Scientist: We have a 63-residue minibinder and its target, subunit R of a bacterial type I restriction endonuclease.

The target sequence is: MEEQGRAAPYLLSIGERAEEIRRRFEERLIESQQALQELEDLVRQLREAEEERRSKMGDLSDRPYAPQAFAVEWWLRTHQVPAEEARAVAQKMEDAFAALPHWMSSRKQEGELRTALYKALLAAGISEVVAWADAILNLLRRAAQ

The starting design is: MSERFRKLLEELYNIITEVFQLISEYAKEKGQPELVKRVGELHEELKEVIEEIIEEEEEEEAQ

Co-folded model of the target and the binder:
């Protein structure tokens, strides 16, 4: 729990995508070249995410690093959301996470957080808000364990 | 670097490496040497990314 702030949630997200690529390849849902292209994209995303994480924690930042919002951003990017839209969702969620620090243990705060996430996802053009919010919040709960 | 962060990073490397190995084995069976080479190149790129992350974290801890 105390170590979730070191971008652990985003590493779990990338790992889940790698396992999905493996499963689809083993099940013949994608061919070798497609699987390799998706893995190449993941490797580049890992590098880009780490560079961005470090810049937000550098001397130029006046705020503590917001690992939950960062993980939301990179979950979306690994799920084909364009970078601009993923960043916009994460920015809205940074404020929500700060306002609702007990969302994992308070049903009321969790409901308020979900509402903020639904609104942010809708604003980014994502219609499957219930399924995507469930996946994102479950990832964050897993990372906290 | 925290132990949990390092453990998760190593697990990520292992997961992706296993997928590379599966693709490489399939490509060898199909006689696709260009694909085997591409897998190897990407695997080295992953190693470099992981090593850079580890080095940067160790430098930050030393400061």
């Amino acid at each position: 729990m105390e170590e979730q702030g070191r971008a652990a949630p985003y590493l779990l997200s990338i790992g889940e995508r790698a396992e999905e690529i493996r499963r689809r390849f083993e099940e013949r849902l994608i061919e070798s070249q497609q699987a390799l292209q998706e893995l190449e994209d993941l490797v580049r995303q890992l590098r880009e995410a780490e560079e961005e994480r470090r810049s937000k924690m550098g001397d130029l930042s006046d705020r503590p690093y917001a690992p939950q919002a960062f993980a939301v951003e990179w979950w979306l990017r690994t799920h084909q959301v364009p970078a601009e839209e993923a960043r916009a969702v994460a920015q809205k969620m940074e404020d929500a996470f700060a306002a609702l620090p007990h969302w994992m243990s308070s049903r009321k705060q969790e409901g308020e957080l979900r509402t903020a996430l639904y609104k942010a996802l809708l604003a980014a053009g994502i219609s499957e808000v219930v399924a995507w919010a469930d996946a994102i919040l479950n990832l964050l709960r897993r990372a906290a364990q | 670097m925290s132990e949990r962060f390092r453990k998760l990073l190593e697990e990520l490397y292992n997961i992706i490496t296993e997928v590379f190995q599966l693709i490489s084995e399939y490509a060898k069976e199909k006689g696709q040497p260009e694909l085997v080479k591409r897998v190897g190149e990407l695997h080295e790129e992953l190693k470099e990314v992981i090593e850079e992350i580890i080095e940067e974290e160790e430098e930050e801890e030393a400061q």

How does the binder sit?

Colleague: Every structure and outcome we discuss is a computational prediction, not a measurement. The binder lays two helices along a helical face of the target. The first covers a hydrophobic strip that includes target Leu11, Ile14, Phe25 and Leu39. The second follows target Leu36, Val43 and Leu46, then brings its glutamates up to target Arg47, Arg53 and Arg54. Each design is built on, and compared with, the best so far, which we call the baseline.

Scientist: What happens with the binder substitutions Leu42Phe and Glu52Lys?

Colleague: The design ranks worse, so the start remains the baseline. In the second helix, binder Leu42 lies against target Leu36, Leu39, Glu40 and Val43, whereas phenylalanine keeps only Leu36 and Glu40. Binder Lys52 gives up the salt bridge to target Arg47. Either a poorly fitting ring or the charge reversal could be responsible.

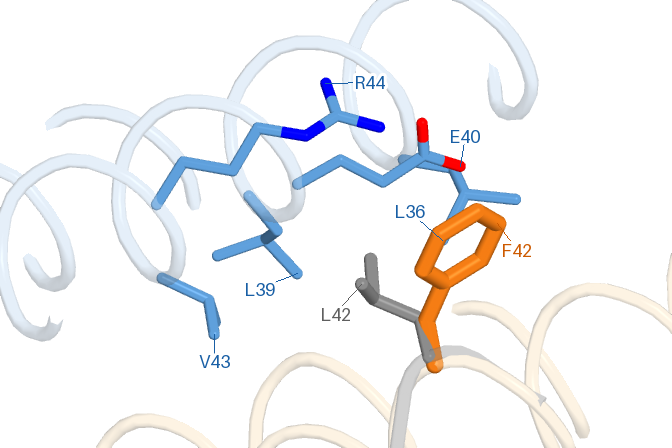
Binder Leu42Phe beside target Leu36, Leu39, Glu40 and Val43, with the old side chain gray, the new one orange and target residues blue. In every panel, a dashed line is a polar contact in that particular model; some don't hold up in repeat predictions, and the text doesn't count them.

Scientist: And Leu46Met with Glu56Asp?

Colleague: That ranks far worse, and neither is kept. In the baseline's second helix, Leu46 touches target Val43 and Glu56 pairs with target Arg54. The altered binder cannot be placed reliably on the target, so there are no new contacts to explain the drop.

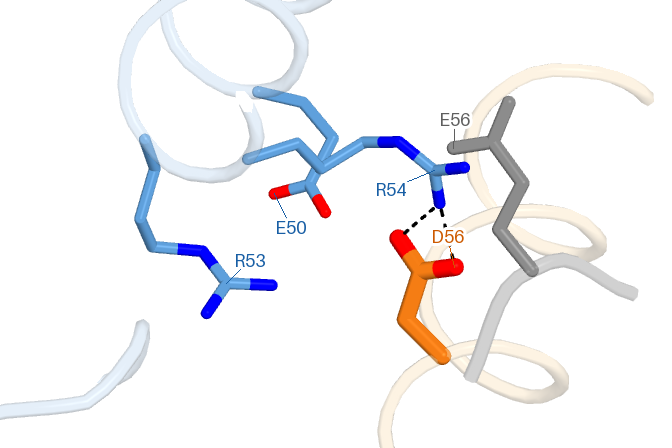
Binder Glu56Asp with target Glu50, Arg53 and Arg54.

Scientist: How about Leu22Asn and Glu57Trp?

Colleague: They rank worse and are dropped. In the first helix, binder position 22 trades packing against target Phe25 and Glu26 for a hydrogen bond to that glutamate. Binder Trp57 meets target Ala7, Glu50 and Arg53, but cannot form glutamate's salt bridges to target Arg6 and Arg53. The new contacts apparently do not repay the losses.

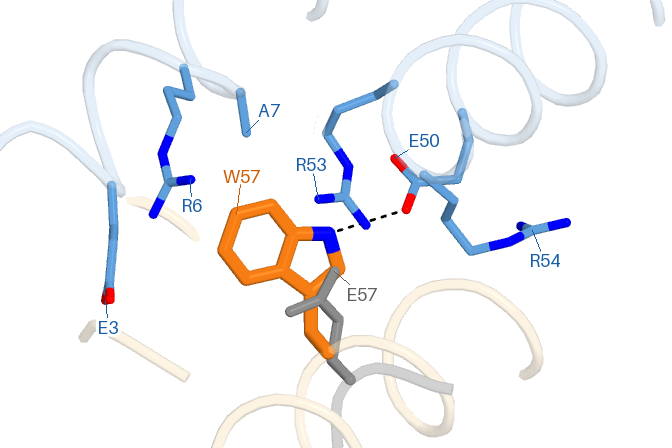
Binder Glu57Trp near target Arg6, Ala7, Glu50 and Arg53.

Scientist: What does Tyr26Glu do?

Colleague: It ranks better and becomes the baseline. Late in the binder's first helix, tyrosine simply rests against target Phe25. Glutamate keeps that contact while adding a salt bridge to target Arg28 and a hydrogen bond to target Ser32. A carboxylate seems to suit this polar border of the strip.

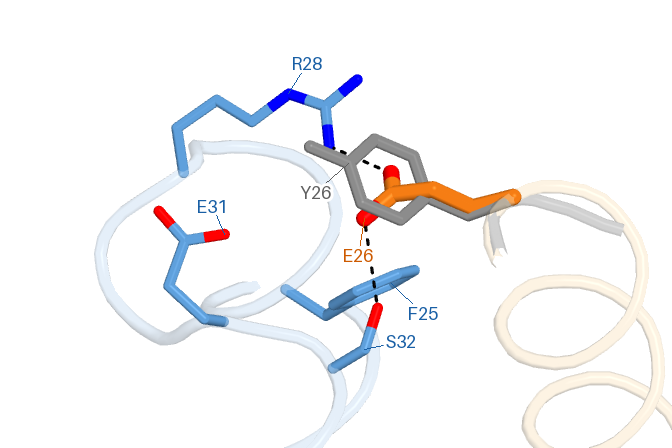
Binder Tyr26Glu with target Phe25, Arg28 and Ser32.

Scientist: What comes of Leu9Phe with Glu57Lys?

Colleague: A worse ranking, so the baseline stands. Binder Phe9 touches target Leu11 as leucine does, but neighbouring binder Arg4, Phe5 and Leu8 lose contacts. Binder Lys57 puts a positive charge beside target Arg53, where glutamate makes a salt bridge. Both crowding and repulsion are plausible causes.

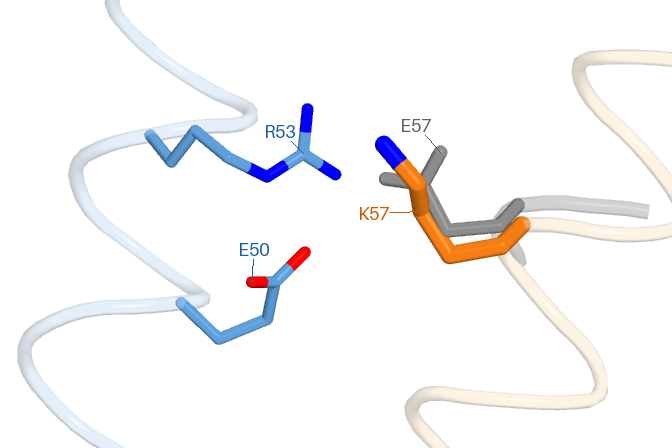
Binder Glu57Lys near target Glu50 and Arg53.

Scientist: And Val19Ala together with Glu56Asn?

Colleague: This design ranks better, and both carry forward. Binder Ala19 keeps valine's contacts with target Arg22 and Leu39 using less bulk. Binder Asn56 replaces a salt bridge to target Arg54 with hydrogen bonds to target Glu50 and Arg54. An amide both donates and accepts hydrogen bonds, which may suit this patch of mixed charge, though neither substitution is tested alone.

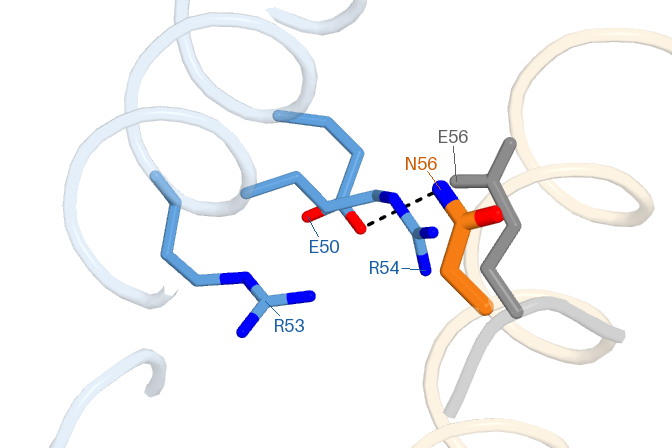
Binder Glu56Asn beside target Glu50, Arg53 and Arg54.

Scientist: How do Ile15Gln and Val39Thr fare?

Colleague: They rank better and join the baseline. Midway along the binder's first helix, Ile15 touches target Ala18 and Glu19, while glutamine lies over target Gly15 and Glu19. Binder Thr39, similar in shape to valine, stays against target Leu36. These sites seem to accept polar groups, but the contacts don't clearly explain the gain.

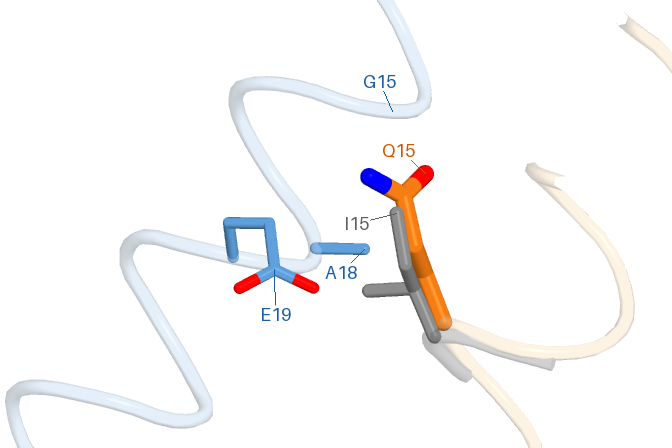
Binder Ile15Gln with target Gly15, Ala18 and Glu19.

Scientist: What about Leu9Phe by itself?

Colleague: It ranks far worse, so leucine stays. Either side chain contacts target Leu11 from the binder's first helix, so the contacts don't account for so large a drop. Since both designs with Phe9 rank worse, I infer that a bulky, rigid ring fits poorly here.

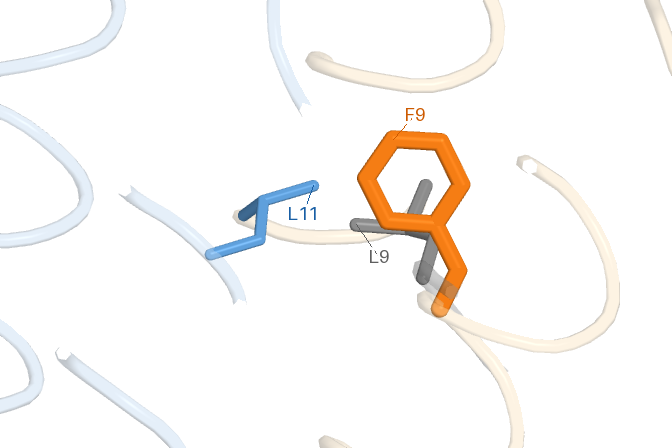
Binder Leu9Phe next to target Leu11.

Scientist: And Phe20Met by itself?

Colleague: That ranks better, giving a new baseline. Binder Phe20 sits against target Leu36 and Leu39, whereas methionine only grazes Leu39. Meanwhile, binder Ile23 gains contact with target Ser32, and binder Leu42 with target Leu39 and Val43. A slimmer, flexible side chain may let its neighbours settle closer.

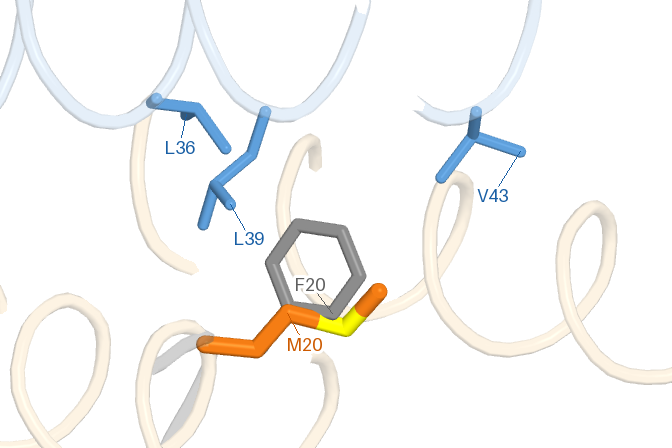
Binder Phe20Met near target Leu36, Leu39 and Val43.

Scientist: Where does the design with Gln21Arg and Glu60Ala land?

Colleague: It ranks worse and is set aside. Binder position 21 has no lasting contact with the target in either form. Near the end of the second helix, binder Glu60 forms salt bridges with target Arg53 and Arg54, while alanine merely brushes target Met57. Losing that charge pairing is the likelier cause, though it is not isolated.

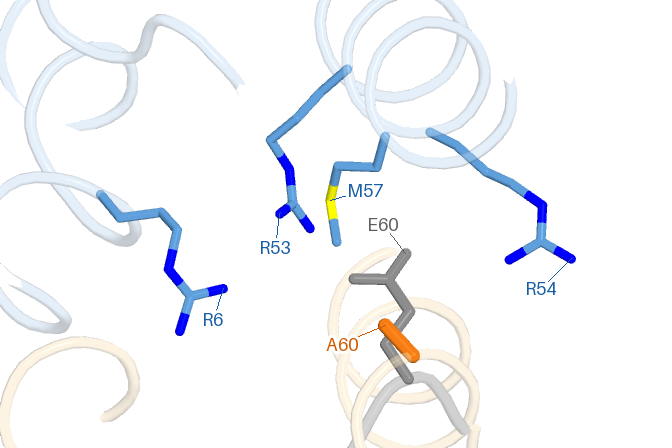
Binder Glu60Ala with target Arg53, Arg54 and Met57.

Scientist: What about Gln15Ala plus Val49Leu?

Colleague: The pair ranks far worse, leaving the baseline unchanged. Binder Ala15 hardly reaches target Gly15 and Glu19, which glutamine covers. Binder Leu49 keeps valine's contacts with target Leu46 and Arg47, but binder Asn56 loses its hydrogen bonds to target Glu50 and Arg54. Perhaps one substitution leaves a gap while the other displaces the second helix.

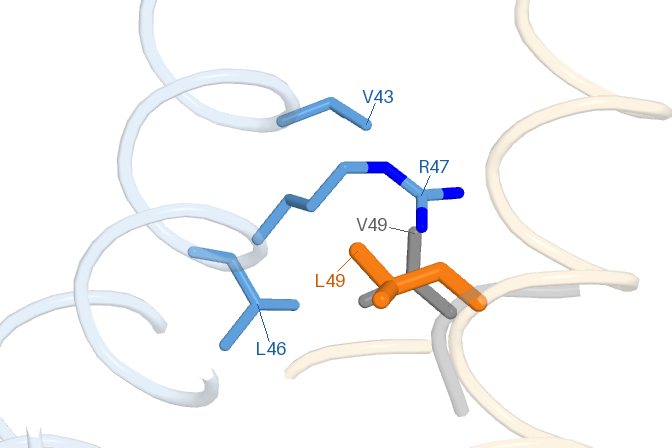
Binder Val49Leu beside target Val43, Leu46 and Arg47.

Scientist: And Ala19Leu with Leu46Ile?

Colleague: They rank worse, and neither is retained. Binder Leu19 adds target Ile21 to alanine's contacts, and binder Ile46 sits more firmly against target Val43 than leucine does. However, binder Leu22 comes away from target Phe25 and Glu26. Added bulk may gain contact locally while lifting a neighbour off the surface.

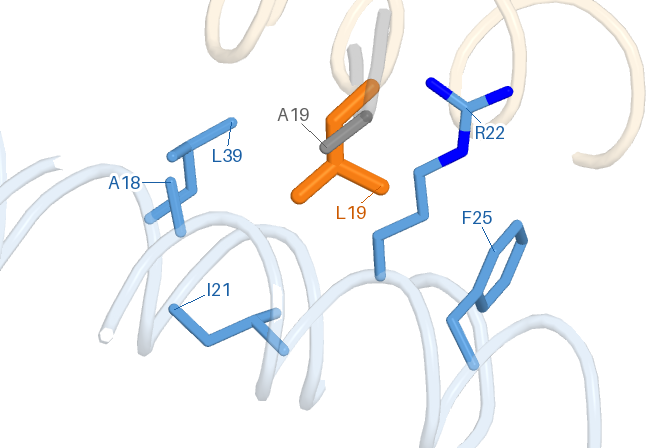
Binder Ala19Leu among target Ile21, Arg22, Phe25 and Leu39.

Scientist: How does Leu12Phe compare?

Colleague: It ranks worse, so the baseline holds. Binder Leu12, in the first helix, nestles among target Leu11, Ile14 and Leu46. Phenylalanine keeps those and adds target Gly15, but binder Phe5 and Leu9 lose touch with target Leu11. The ring probably takes up room its neighbours need.

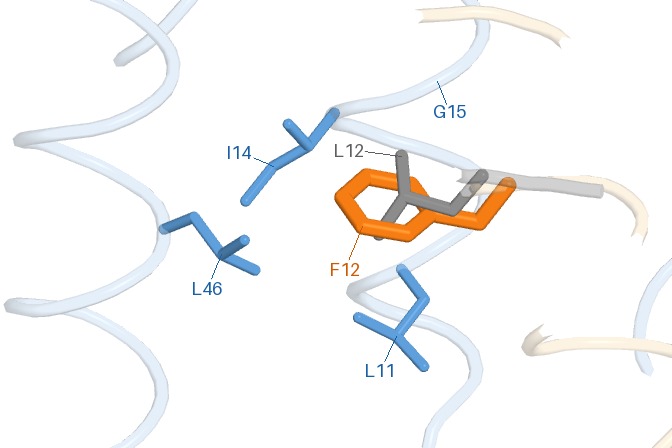
Binder Leu12Phe with target Leu11, Ile14, Gly15 and Leu46.

Scientist: What is the effect of Glu57Ile?

Colleague: The ranking is worse, and glutamate stays. In this baseline, binder Glu57 only skims target Arg6, and isoleucine makes similarly faint contact with target Gln4 and Arg53. That explains little. A negative charge near these arginines may help at a distance, which would also fit the tryptophan and lysine designs.

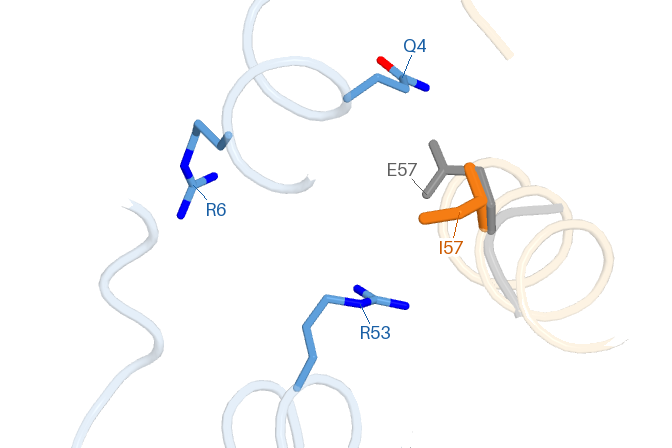
Binder Glu57Ile near target Gln4, Arg6 and Arg53.

Scientist: And Leu12Ala with Ile23Val?

Colleague: That design ranks worse and is not kept. Binder Ala12 loses target Leu46 and scarcely reaches target Leu11 and Ile14. Binder Val23 keeps target Phe25 and Ser32 but loses Ala35 and Leu36. Both shorter side chains probably leave hydrophobic surface uncovered, and their effects cannot be separated.

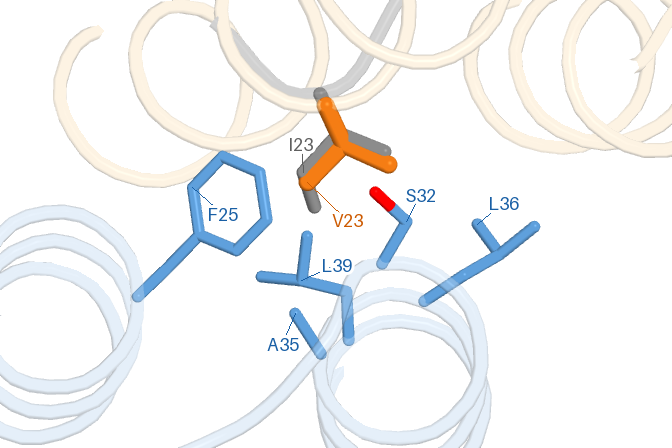
Binder Ile23Val beside target Phe25, Ser32, Ala35 and Leu36.

Scientist: How do Ser2Pro and Leu42Met do?

Colleague: They rank worse, so both are dropped. In the binder's opening loop, position 2 shifts a glancing contact from target Glu3 to Arg6. Binder Met42 touches target Leu39, Glu40 and Val43 just as leucine does. Proline restricts the backbone and methionine is more flexible than leucine, but the contacts reveal no cause.

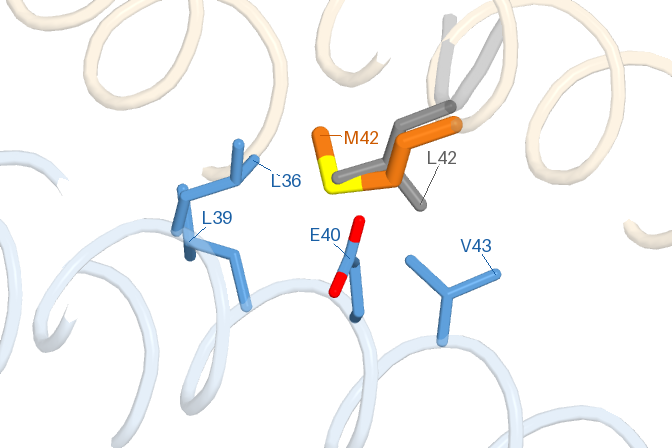
Binder Leu42Met with target Leu39, Glu40 and Val43.

Scientist: What happens with Leu8Gln and Glu45Leu?

Colleague: The design ranks about level with the baseline, which stays in place. Binder Gln8 keeps leucine's contact with target Leu12 and hydrogen-bonds to the backbone of target Ala143, while binder Arg4 shifts its bond from there to target Ala144. Binder Leu45 touches target Val43 as glutamate does. It looks like an even exchange, although opposing effects could be cancelling.

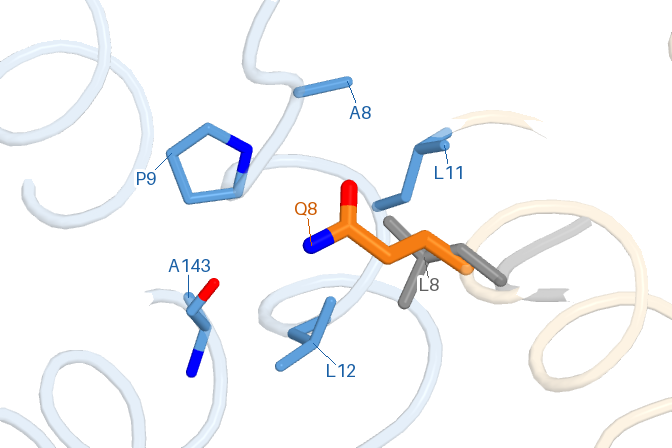
Binder Leu8Gln near target Leu12 and Ala143.

Scientist: And Glu45Met?

Colleague: It ranks worse and is not adopted. In the binder's second helix, methionine keeps glutamate's contact with target Val43 and adds target Arg44, so the contacts don't explain the result. Lost charge is not a clear answer either, since the design containing Leu45 holds level.

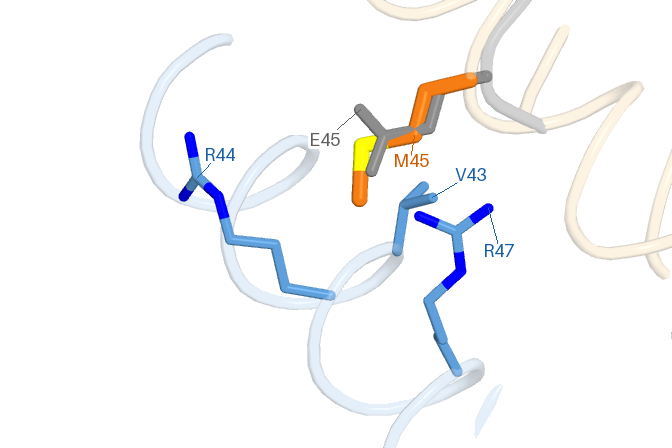
Binder Glu45Met beside target Val43, Arg44 and Arg47.

Scientist: Which design is best overall?

Colleague: The one carrying Ile15Gln, Val19Ala, Phe20Met, Tyr26Glu, Val39Thr and Glu56Asn. It ranks far better than the start, and its interface is predicted with confidence.

Its sequence is: MSERFRKLLEELYNQITEAMQLISEEAKEKGQPELVKRTGELHEELKEVIEEIIENEEEEEAQ

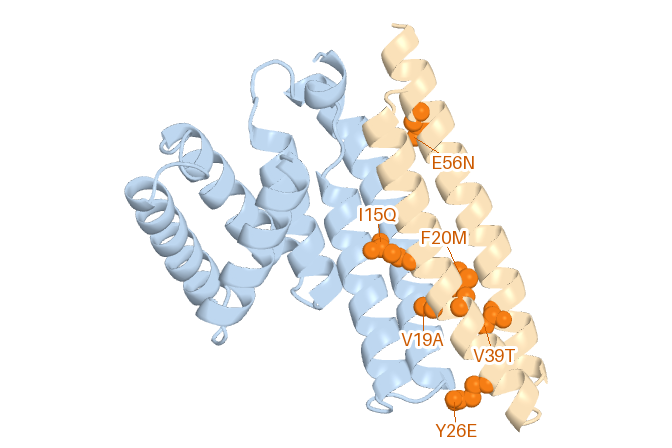
The whole final complex, with the target pale blue, the binder pale orange and the side chains that differ from the start as orange spheres.

Scientist: So what does this target want from a binder?

Colleague: The predictions favor a hydrophobic face of well-matched sizes. Binder Phe5, Leu9 and Leu12 gather around target Leu11, binder Leu22 and Ile23 cover target Phe25, and binder Leu42, Val49 and Ile53 follow target Leu39, Val43 and Leu46. At binder position 20, flexible methionine is preferred to phenylalanine.

Around that face, they favor complementary polar groups. The clearest case is binder Glu26, reaching target Arg28 and Ser32. Binder Arg4 hydrogen-bonds to the target's C-terminal backbone, binder Arg38 pairs with target Glu40, and binder glutamates 48, 52, 59 and 60 meet target Arg47, Arg53 and Arg54. The binder's small Ala19 and polar Gln15, Thr39 and Asn56 also belong to the best design, though their support comes from paired substitutions.

The predictions argue against phenylalanine at binder positions 9 and 12, methionine at 45 and isoleucine at 57. Less directly, they discourage shortening binder Leu12, Gln15 or Ile23, enlarging Ala19 or Val49, replacing Leu22 or Leu42, and removing the negative charge at 52 or 60. Overall, they favor side chains that fill their own space while leaving their neighbours' contacts intact.